Engineer: This helical face of CzcR, a transcriptional regulator from the Bacillus cereus group, mixes acidic, basic and hydrophobic side chains. How does an antibody Fv satisfy those charges while covering the greasy patches between them?

The target sequence: MNVFDFKVFTYVARLNSISLAAKELHMTQPAITHIINKLEKRYAITLFDRSRQGTILTENGKEFLVGVNRLLMEYEKLEETAFQLKNKSLYKIVLYKLN

The starting Fv: VH: QVQLQQSGAELVKPGASVKLSCKASGYDFTRFNIYWVKQRPGQGLEWIGEITPKDGDTNFNEKFKSKATLTVDKSSSTAYMQLSSLTSEDSAVYYCTRIAMRQYWGQGTLVTVSA VL: DIQMTQSPASLSVSVGETVTITCRASENVGYFLAWYQQKQGKSPQLLVYAADLLADGVPSRFSGSGSGTQYSLKINSLQSEDFGSYYCQHYNVGPTTFGGGTKLEIK

This is the structural model for those sequences.
């Protein structure tokens, strides 16, 4: 289970469509379906109702989306922090070598 | 800290073109789309379009497809918007923004089209 | 394209009052609805995402609600710093669009 699986979940939830999510993520529909099934199996919950009307969040799926959005928010913050710390360290090394 | 720094105000004549810049810092520029938004004085926000810096792919509000051209320079972490065939209707503040889970907005660039 | 109809266009209220701003989408936008605050001369700032989740640092007197085509932003016990303009935005499918805005002015 990785952070990308949760990102995939948000795309399917946003687009109400596995095929549109696949297009946006440059993935195949079976790959998207596999990730959704993996999440549902891991947590033993049904996240989507799949019908002719599309792939729609269940009530459990809506609750899960709240947590996933918060997780992805903190993950982005961590990625930004890591980027800034890396560049800060490189700047210190360059300054010491020049001075 | 994440920052989007936009180019300075522009005073231009009708019929001309202008190229606005948006320099990103504090994050990996290639991982997030840059959006452009128009706001005329005293009016609301209009989405113009977005660009994916990794491959330069764009998506536009239909209203702006013939008005705006979006590009990026990955080496300088800078996004650009060119507005062509300017009219008084193009006088506005233009924002660049990174809209993901966290959001960052540039300070805006005022474009004034005056004869 | 999905059109966002926001009301009221302006509102004159006093500090301490409670206000509700509404936004109607021409089509179902699900939970993919955001609210922004814009103060005079400043860029817009996110208040609410996913229809009802507060962005980091937003005071709890703000709340979003709604689903489908009807959404509301509620501001309990207005503070002096809450005056400005408010916009809804959908980010479901297709071009993202903003509502026409609500100017919130001190009475």
């Amino acid at each position: 289970m990785n952070v990308f699986d949760f990102k995939v979940f948000t795309y399917v939830a946003r687009l109400n469509s596995i095929s549109l999510a696949a297009k946006e993520l440059h993935m195949t529909q079976p790959a998207i379906t596999h990730i959704i099934n993996k999440l549902e199996k891991r947590y033993a919950i049904t996240l989507f109702d799949r019908s002719r009307q599309g792939t729609i969040l269940t009530e459990n799926g809506k609750e899960f989306l709240v947590g996933v959005n918060r997780l992805l928010m903190e993950y982005e913050k961590l990625e930004e922090t890591a980027f800034q710390l890396k560049n800060k360290s490189l700047y210190k090394i360059v300054l010491y070598k020049l001075n | 800290q994440v920052q989007l720094q936009q180019s300075g105000a522009e005073l231009v004549k009708p019929g001309a073109s202008v190229k606005l810049s948006c320099k990103a810092s504090g994050y990996d520029f290639t991982r997030f789309n840059i959006y452009w938004v128009k706001q005329r004085p005293g009016q609301g926000l209009e989405w113009i379009g977005e660009i994916t810096p990794k491959d330069g792919d764009t998506n536009f509000n239909e209203k702006f497809k013939s008005k705006a051209t979006l590009t990026v320079d990955k080496s300088s972490s800078t996004a650009y918007m060119q507005l062509s065939s300017l009219t008084s209707e193009d006088s506005a503040v233009y924002y660049c923004t990174r809209i993901a889970m966290r959001q960052y907005w540039g300070q805006g660039t005022l474009v004034t089209v005056s004869a | 394209d999905i059109q966002m109809t926001q009301s009221p266009a302006s509102l004159s209220v006093s500090v301490g009052e409670t206000v509700t701003i509404t936004c109607r989408a021409s089509e179902n936008v699900g939970y993919f609805l955001a609210w922004y605050q814009q103060k005079q001369g400043k860029s817009p700032q996110l208040l609410v995402y996913a229809a009802d989740l507060l962005a980091d640092g937003v005071p709890s007197r703000f709340s979003g609600s709604g689903s489908g085509t009807q959404y509301s932003l509620k501001i309990n016990s207005l503070q002096s710093e809450d005056f400005g303009s408010y916009y809804c935005q959908h980010y479901n499918v297709g071009p993202t669009t903003f509502g026409g805005g609500t100017k919130l002015e001190i009475k």

Analyst: Every structure and binding effect here is computed, and none is measured. Numbering runs sequentially along each chain. Binder residues carry VH or VL, and the others belong to the target. Initially, VH faces the acidic E76, E79 and E80, while VL reaches from R14 across to K62, V66 and N69.

Engineer: Do VH Y27->V, VH F32->Y and VL Y91->N together gain or lose affinity against the starting design?

Analyst: Neither, by prediction, so the start remains the running best. VH Y32 rests against E76 as the phenylalanine does, and the other two positions only graze the target. New VL contacts with N69 and R14 may offset those lost at E80 and V66.

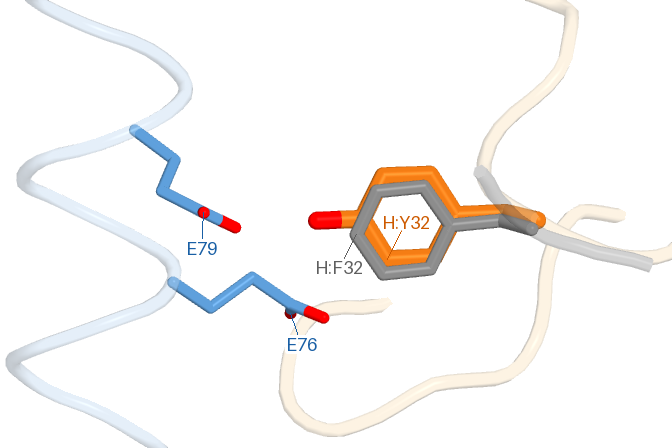
VH F32->Y near E76 and E79, with the old side chain gray, the new one orange and target residues blue. Each close-up shows one of several predicted models, with close polar atoms joined by dashes; a bond that most other predictions lack is treated as absent in the text.

Engineer: Is VH R102->K with VL L53->I likely to strengthen binding?

Analyst: No, predicted binding is far weaker. VH R102 lies along M73, E76 and K77 and forms a salt bridge with E80, while VL L53 covers V66. Both mutations look conservative, but the variant has no reliable pose to show which is responsible.

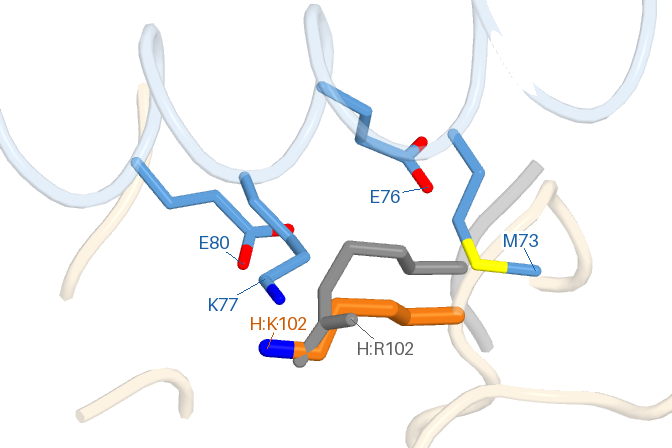
VH R102->K beside M73, E76, K77 and E80.

Engineer: Gain, loss or no change from VH R98->N with VL F32->M?

Analyst: A large predicted loss, with no dependable bound structure. Neutral asparagine cannot reproduce the salt bridges from VH R98 to E76 and E80, and methionine removes the ring that VL F32 sets against A13 and R14. Either could be costly.

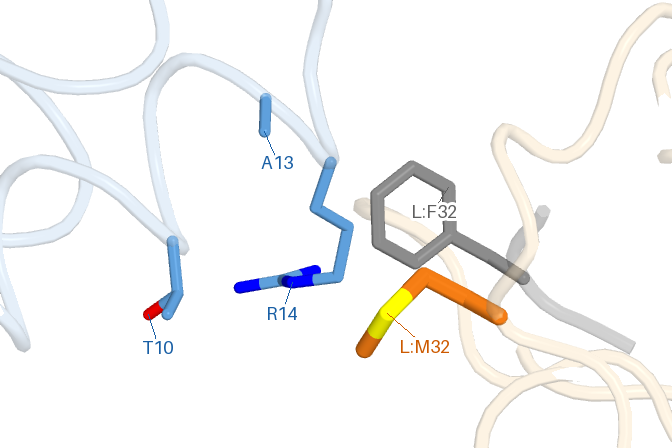
VL F32->M laid onto the earlier pose, near T10, A13 and R14.

Engineer: Before I order VH F32->Y with VH R102->L, does that hurt binding?

Analyst: No, it is predicted to help, and becomes the running best. VH L102 gives up the E80 salt bridge but keeps the packing on M73, E76 and K77 and the backbone hydrogen bond to E76. VH Y32 still meets E76. Leucine may suit the nonpolar parts of those side chains, though the tyrosine could share the credit.

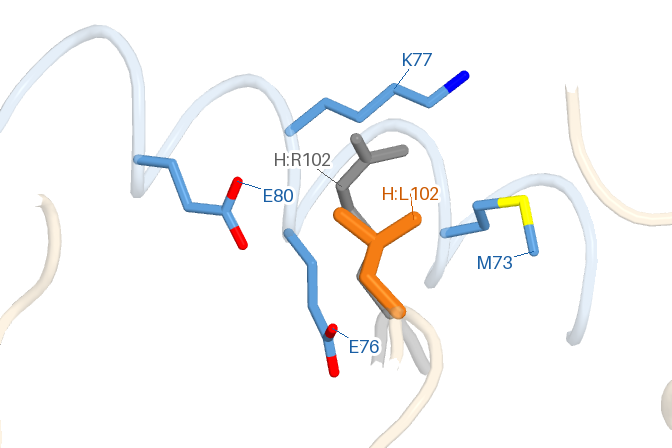
VH R102->L beside M73, E76, K77 and E80.

Engineer: Should VH R31->K with VH M101->R keep, gain or lose binding?

Analyst: It is expected to lose binding. VH K31 retains the E79 salt bridge. VH R101 keeps methionine's contacts with N69, L72 and M73, stops packing against E76, and adds hydrogen bonds to T10 and N69. These contacts don't readily explain the decline.

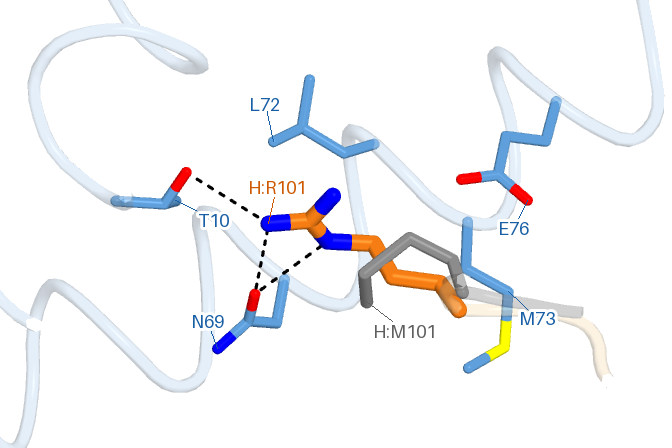
VH M101->R among T10, N69, L72, M73 and E76.

Engineer: Are VL L54->Y, N92->F and V93->G bad news for binding?

Analyst: No, predicted binding rises, and all three carry forward. VL F92 packs against R14 and N16, where asparagine only brushes R14 and L15. VL G93 trades valine's L15 contact for a hydrogen bond between its backbone and that of R14, perhaps because glycine lets the loop bend closer. VL position 54 makes no lasting contact either way.

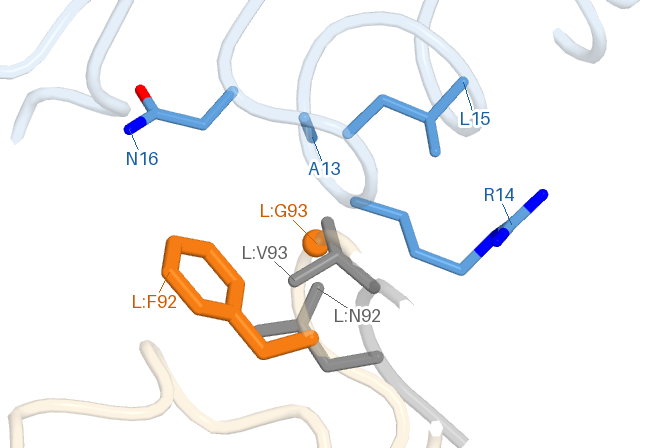
VL N92->F and V93->G beside A13, R14, L15 and N16.

Engineer: Does VH A100->I with VL L53->F gain or lose affinity against the running best?

Analyst: It loses predicted affinity. VL F53 leaves leucine's place on V66 and N69 for R70, and VH I100 loses alanine's faint E76 contact. E76 picks up VH R31 and Y32 as polar partners, but loses its bonds to VH R98 and the backbones of VH M101 and L102. The added bulk may displace that loop.

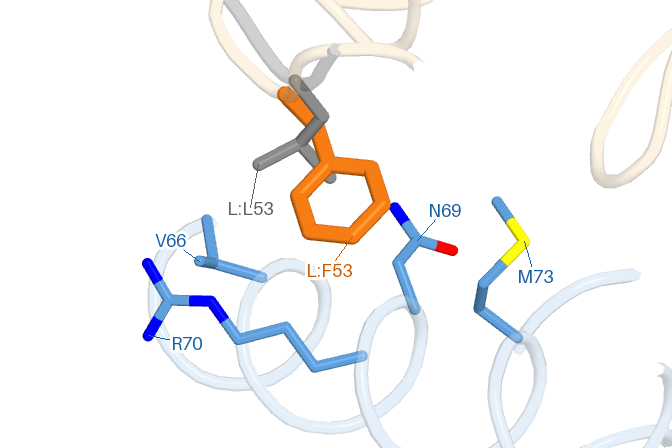
VL L53->F near V66, N69, R70 and M73.

Engineer: Is VH Y104->N with VL F92->W likely to strengthen binding?

Analyst: No, it is predicted to weaken it greatly, and no credible pose emerges. VH Y104 both hydrogen-bonds to E80 and packs against it, which asparagine may be too short to do. Tryptophan could also be too large where VL F92 meets R14 and N16.

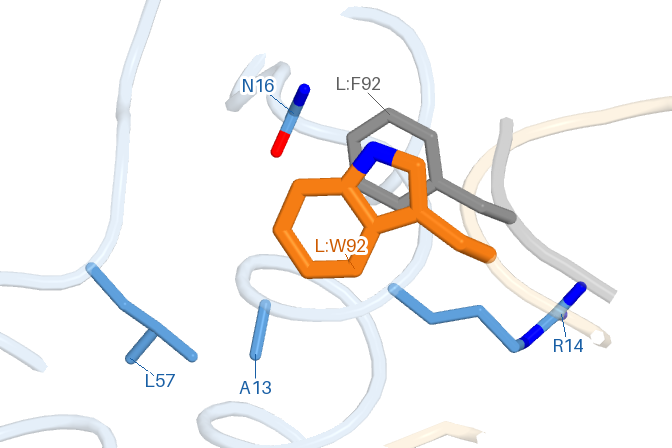
VL F92->W near A13, R14, N16 and L57.

Engineer: Gain, loss or no change from VH D28->I with VH L102->W?

Analyst: A large computed loss. VH D28 rests on F83, and VH L102 fits against M73, E76 and K77. A broad indole might crowd that stretch of helix, but with the pose uncertain, the isoleucine remains a suspect too.

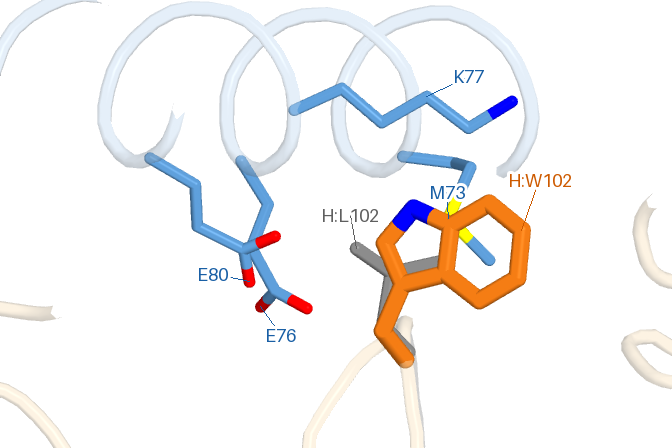
VH L102->W beside M73, E76, K77 and E80.

Engineer: Would VL F32->I with VL Y91->D hurt binding?

Analyst: Yes, predicted binding suffers. VL D91 replaces tyrosine's packing on R14 with a salt bridge, while VL I32 keeps only R14 from phenylalanine's spread over A13, R14 and L65. An exposed ion pair may not repay the loss of two rings.

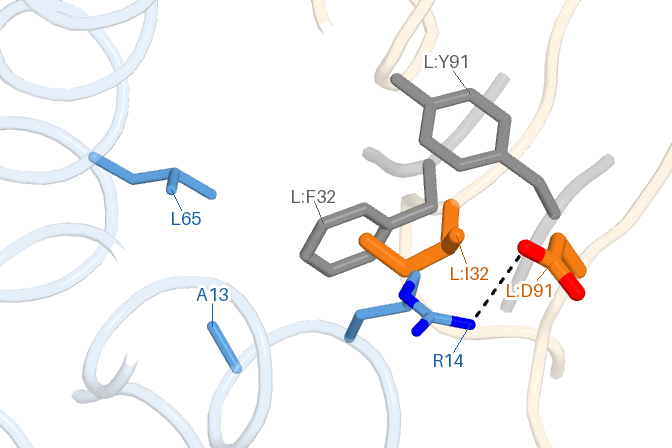
VL F32->I and Y91->D near A13, R14 and L65.

Engineer: Should VL Y31->R with VL G93->S keep, gain or lose binding?

Analyst: It is expected to lose binding. VL Y31 packs against K62, whereas arginine finds no stable partner, plausibly because the like charges repel. VL S93 lacks glycine's backbone bond to R14, and VL L53 slips off N69.

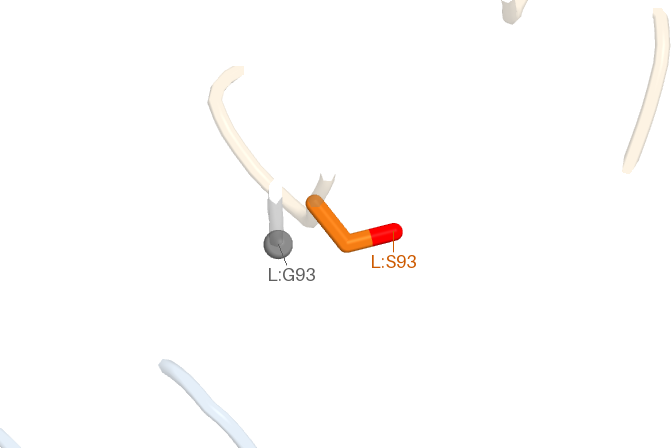
VL G93->S, with the old binder laid onto the new pose and no target residue close enough to draw.

Engineer: Is VH Y27->S with VH Y32->F bad news?

Analyst: Yes, modelled binding falls. VH position 27 stays marginal, but VH F32 loses tyrosine's contact with E76. That glutamate pairs with VH R31 instead of VH R98 and loses its bonds to the backbones of VH M101 and L102. The same losses accompany the predicted drop in binding in trial 7, suggesting this network matters.

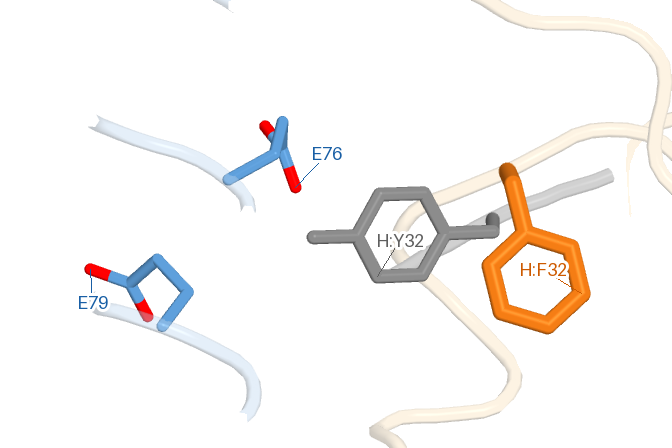
VH Y32->F near E76 and E79.

Engineer: Does VH R31->N with VH Y104->K gain or lose affinity?

Analyst: It loses affinity in the prediction. VH N31 gives up the E79 salt bridge and merely skims K7. VH K104, despite its complementary charge, replaces neither tyrosine's hydrogen bond to E80 nor its packing. A new hydrogen bond from VH D55 to H26 apparently cannot compensate.

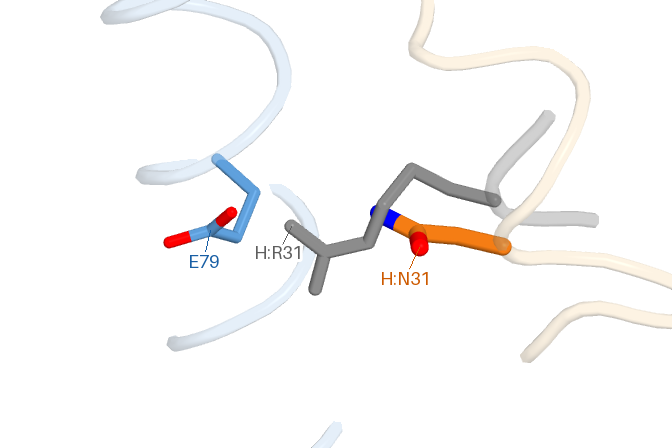
VH R31->N near E79.

Engineer: Is VH D55->L with VL D56->E likely to strengthen binding?

Analyst: No, it is predicted to be about neutral, so the running best stands. VL E56 preserves aspartate's salt bridge with K77. VH L55 turns a glancing contact with H26 into packing, and VH D57 gains a hydrogen bond there, without evident benefit.

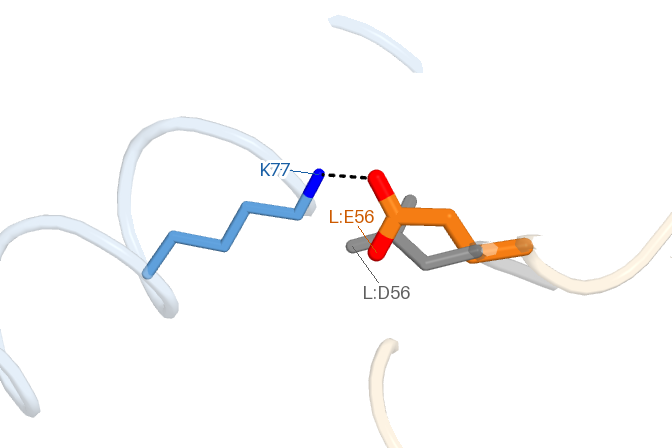
VL D56->E beside K77.

Engineer: Gain, loss or no change from VH A100->G with VL Y31->R?

Analyst: A predicted loss. VH G100 grazes E76 just as alanine does. VL R31 again forfeits the K62 contact, while VL Y49 leaves N69 and VL L53 leaves V66. This arginine now features in two variants predicted to be weaker, though never alone.

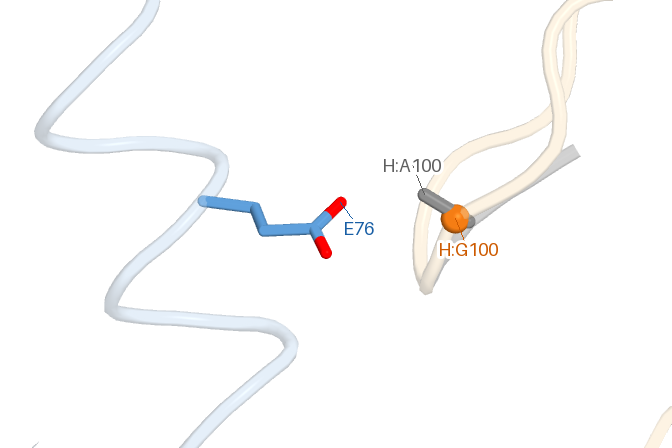
VH A100->G near E76.

Engineer: Before I order VH M101->R with VL L53->N, does that hurt binding?

Analyst: No, it is expected to help, and both join the running best. VH R101 exchanges methionine's broad packing for a salt bridge with E76. VL N53 hydrogen-bonds to N69 and the V66 backbone, where leucine only packs. The same arginine belongs to a variant predicted to be weaker in trial 5, without that salt bridge, so its value may depend on context, or the asparagine may supply the gain.

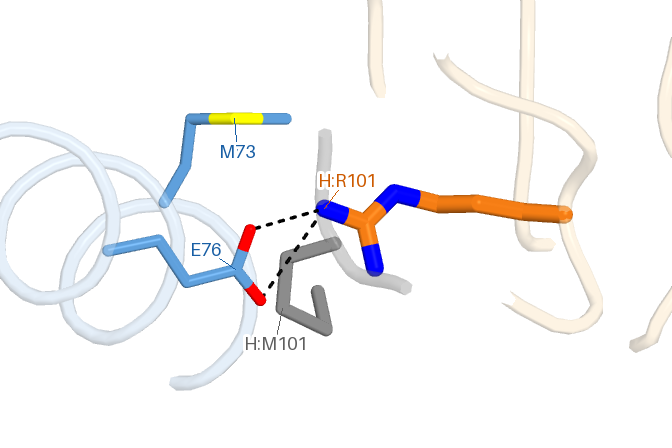
VH M101->R near M73 and E76, with the old binder laid onto the new pose.

Engineer: Should VH Y32->M, VH R98->V and VL Y91->D keep, gain or lose binding?

Analyst: They are expected to lose a great deal, leaving no trustworthy pose. They remove a light touch on E76, the salt bridge to E80 and ring packing on R14, respectively. Both trials replacing VH R98 fare very poorly, which suggests it is an anchor, though neither isolates it.

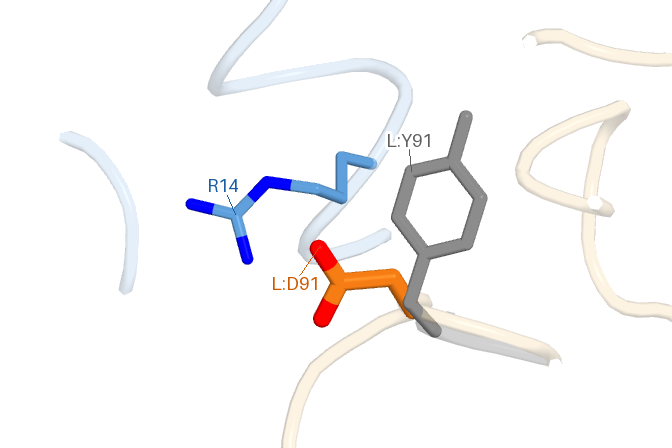
VL Y91->D laid onto the earlier pose, beside R14.

Engineer: Is VH A100->S with VL D52->E bad news?

Analyst: No, predicted binding rises, and both are kept. VH S100 hydrogen-bonds to E76, whereas alanine in the preceding running best lies against R14. VL E52 preserves the K62 salt bridge and adds packing on K62 and V66, plausibly through its extra methylene.

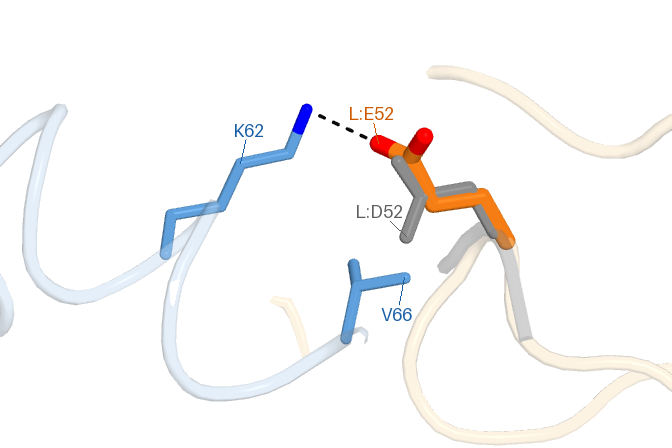
VL D52->E beside K62 and V66.

Engineer: Which design is best overall?

Analyst: That one, combining trials 4, 6, 16 and 18. Its predicted binding is far better than the start's, and its interface is modelled with confidence. In this complex, VH R101 also packs along N69, L72, M73 and E76.

The final Fv: VH: QVQLQQSGAELVKPGASVKLSCKASGYDFTRYNIYWVKQRPGQGLEWIGEITPKDGDTNFNEKFKSKATLTVDKSSSTAYMQLSSLTSEDSAVYYCTRISRLQYWGQGTLVTVSA VL: DIQMTQSPASLSVSVGETVTITCRASENVGYFLAWYQQKQGKSPQLLVYAAENYADGVPSRFSGSGSGTQYSLKINSLQSEDFGSYYCQHYFGGPTTFGGGTKLEIK

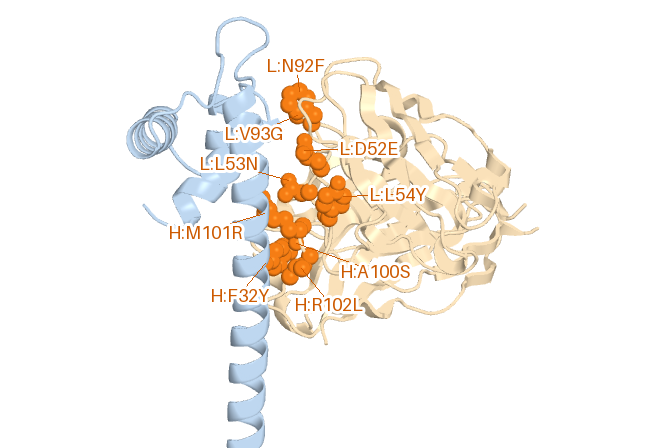
The final complex, with the target pale blue, the binder pale orange and side chains that differ from the start as orange spheres.

Engineer: So what does this target want from a binder?

Analyst: At the acidic patch, the predictions favor VH R31 for E79, VH R98 and Y104 for E80, and a cluster around E76: VH Y32, a small hydrogen-bonding VH S100, VH R101 in this context, and the loop's backbone. A medium-sized hydrophobe, VH L102, suits the surface by M73 and K77.

Around R14, they favor rings at VL positions 32, 91 and 92, followed by glycine at VL 93. K62 takes the ring of VL Y31 and the acid of VL E52, K77 takes either acid at VL 56, and V66 and N69 suit the amide of VL N53.

Since the mutations come in groups, individual preferences remain inferences. The predictions argue against replacing VH R98 or Y104, adding bulk at VH 100, placing tryptophan at VH 102 or VL 92, putting positive charge beside K62, and trading the rings around R14 for a salt bridge.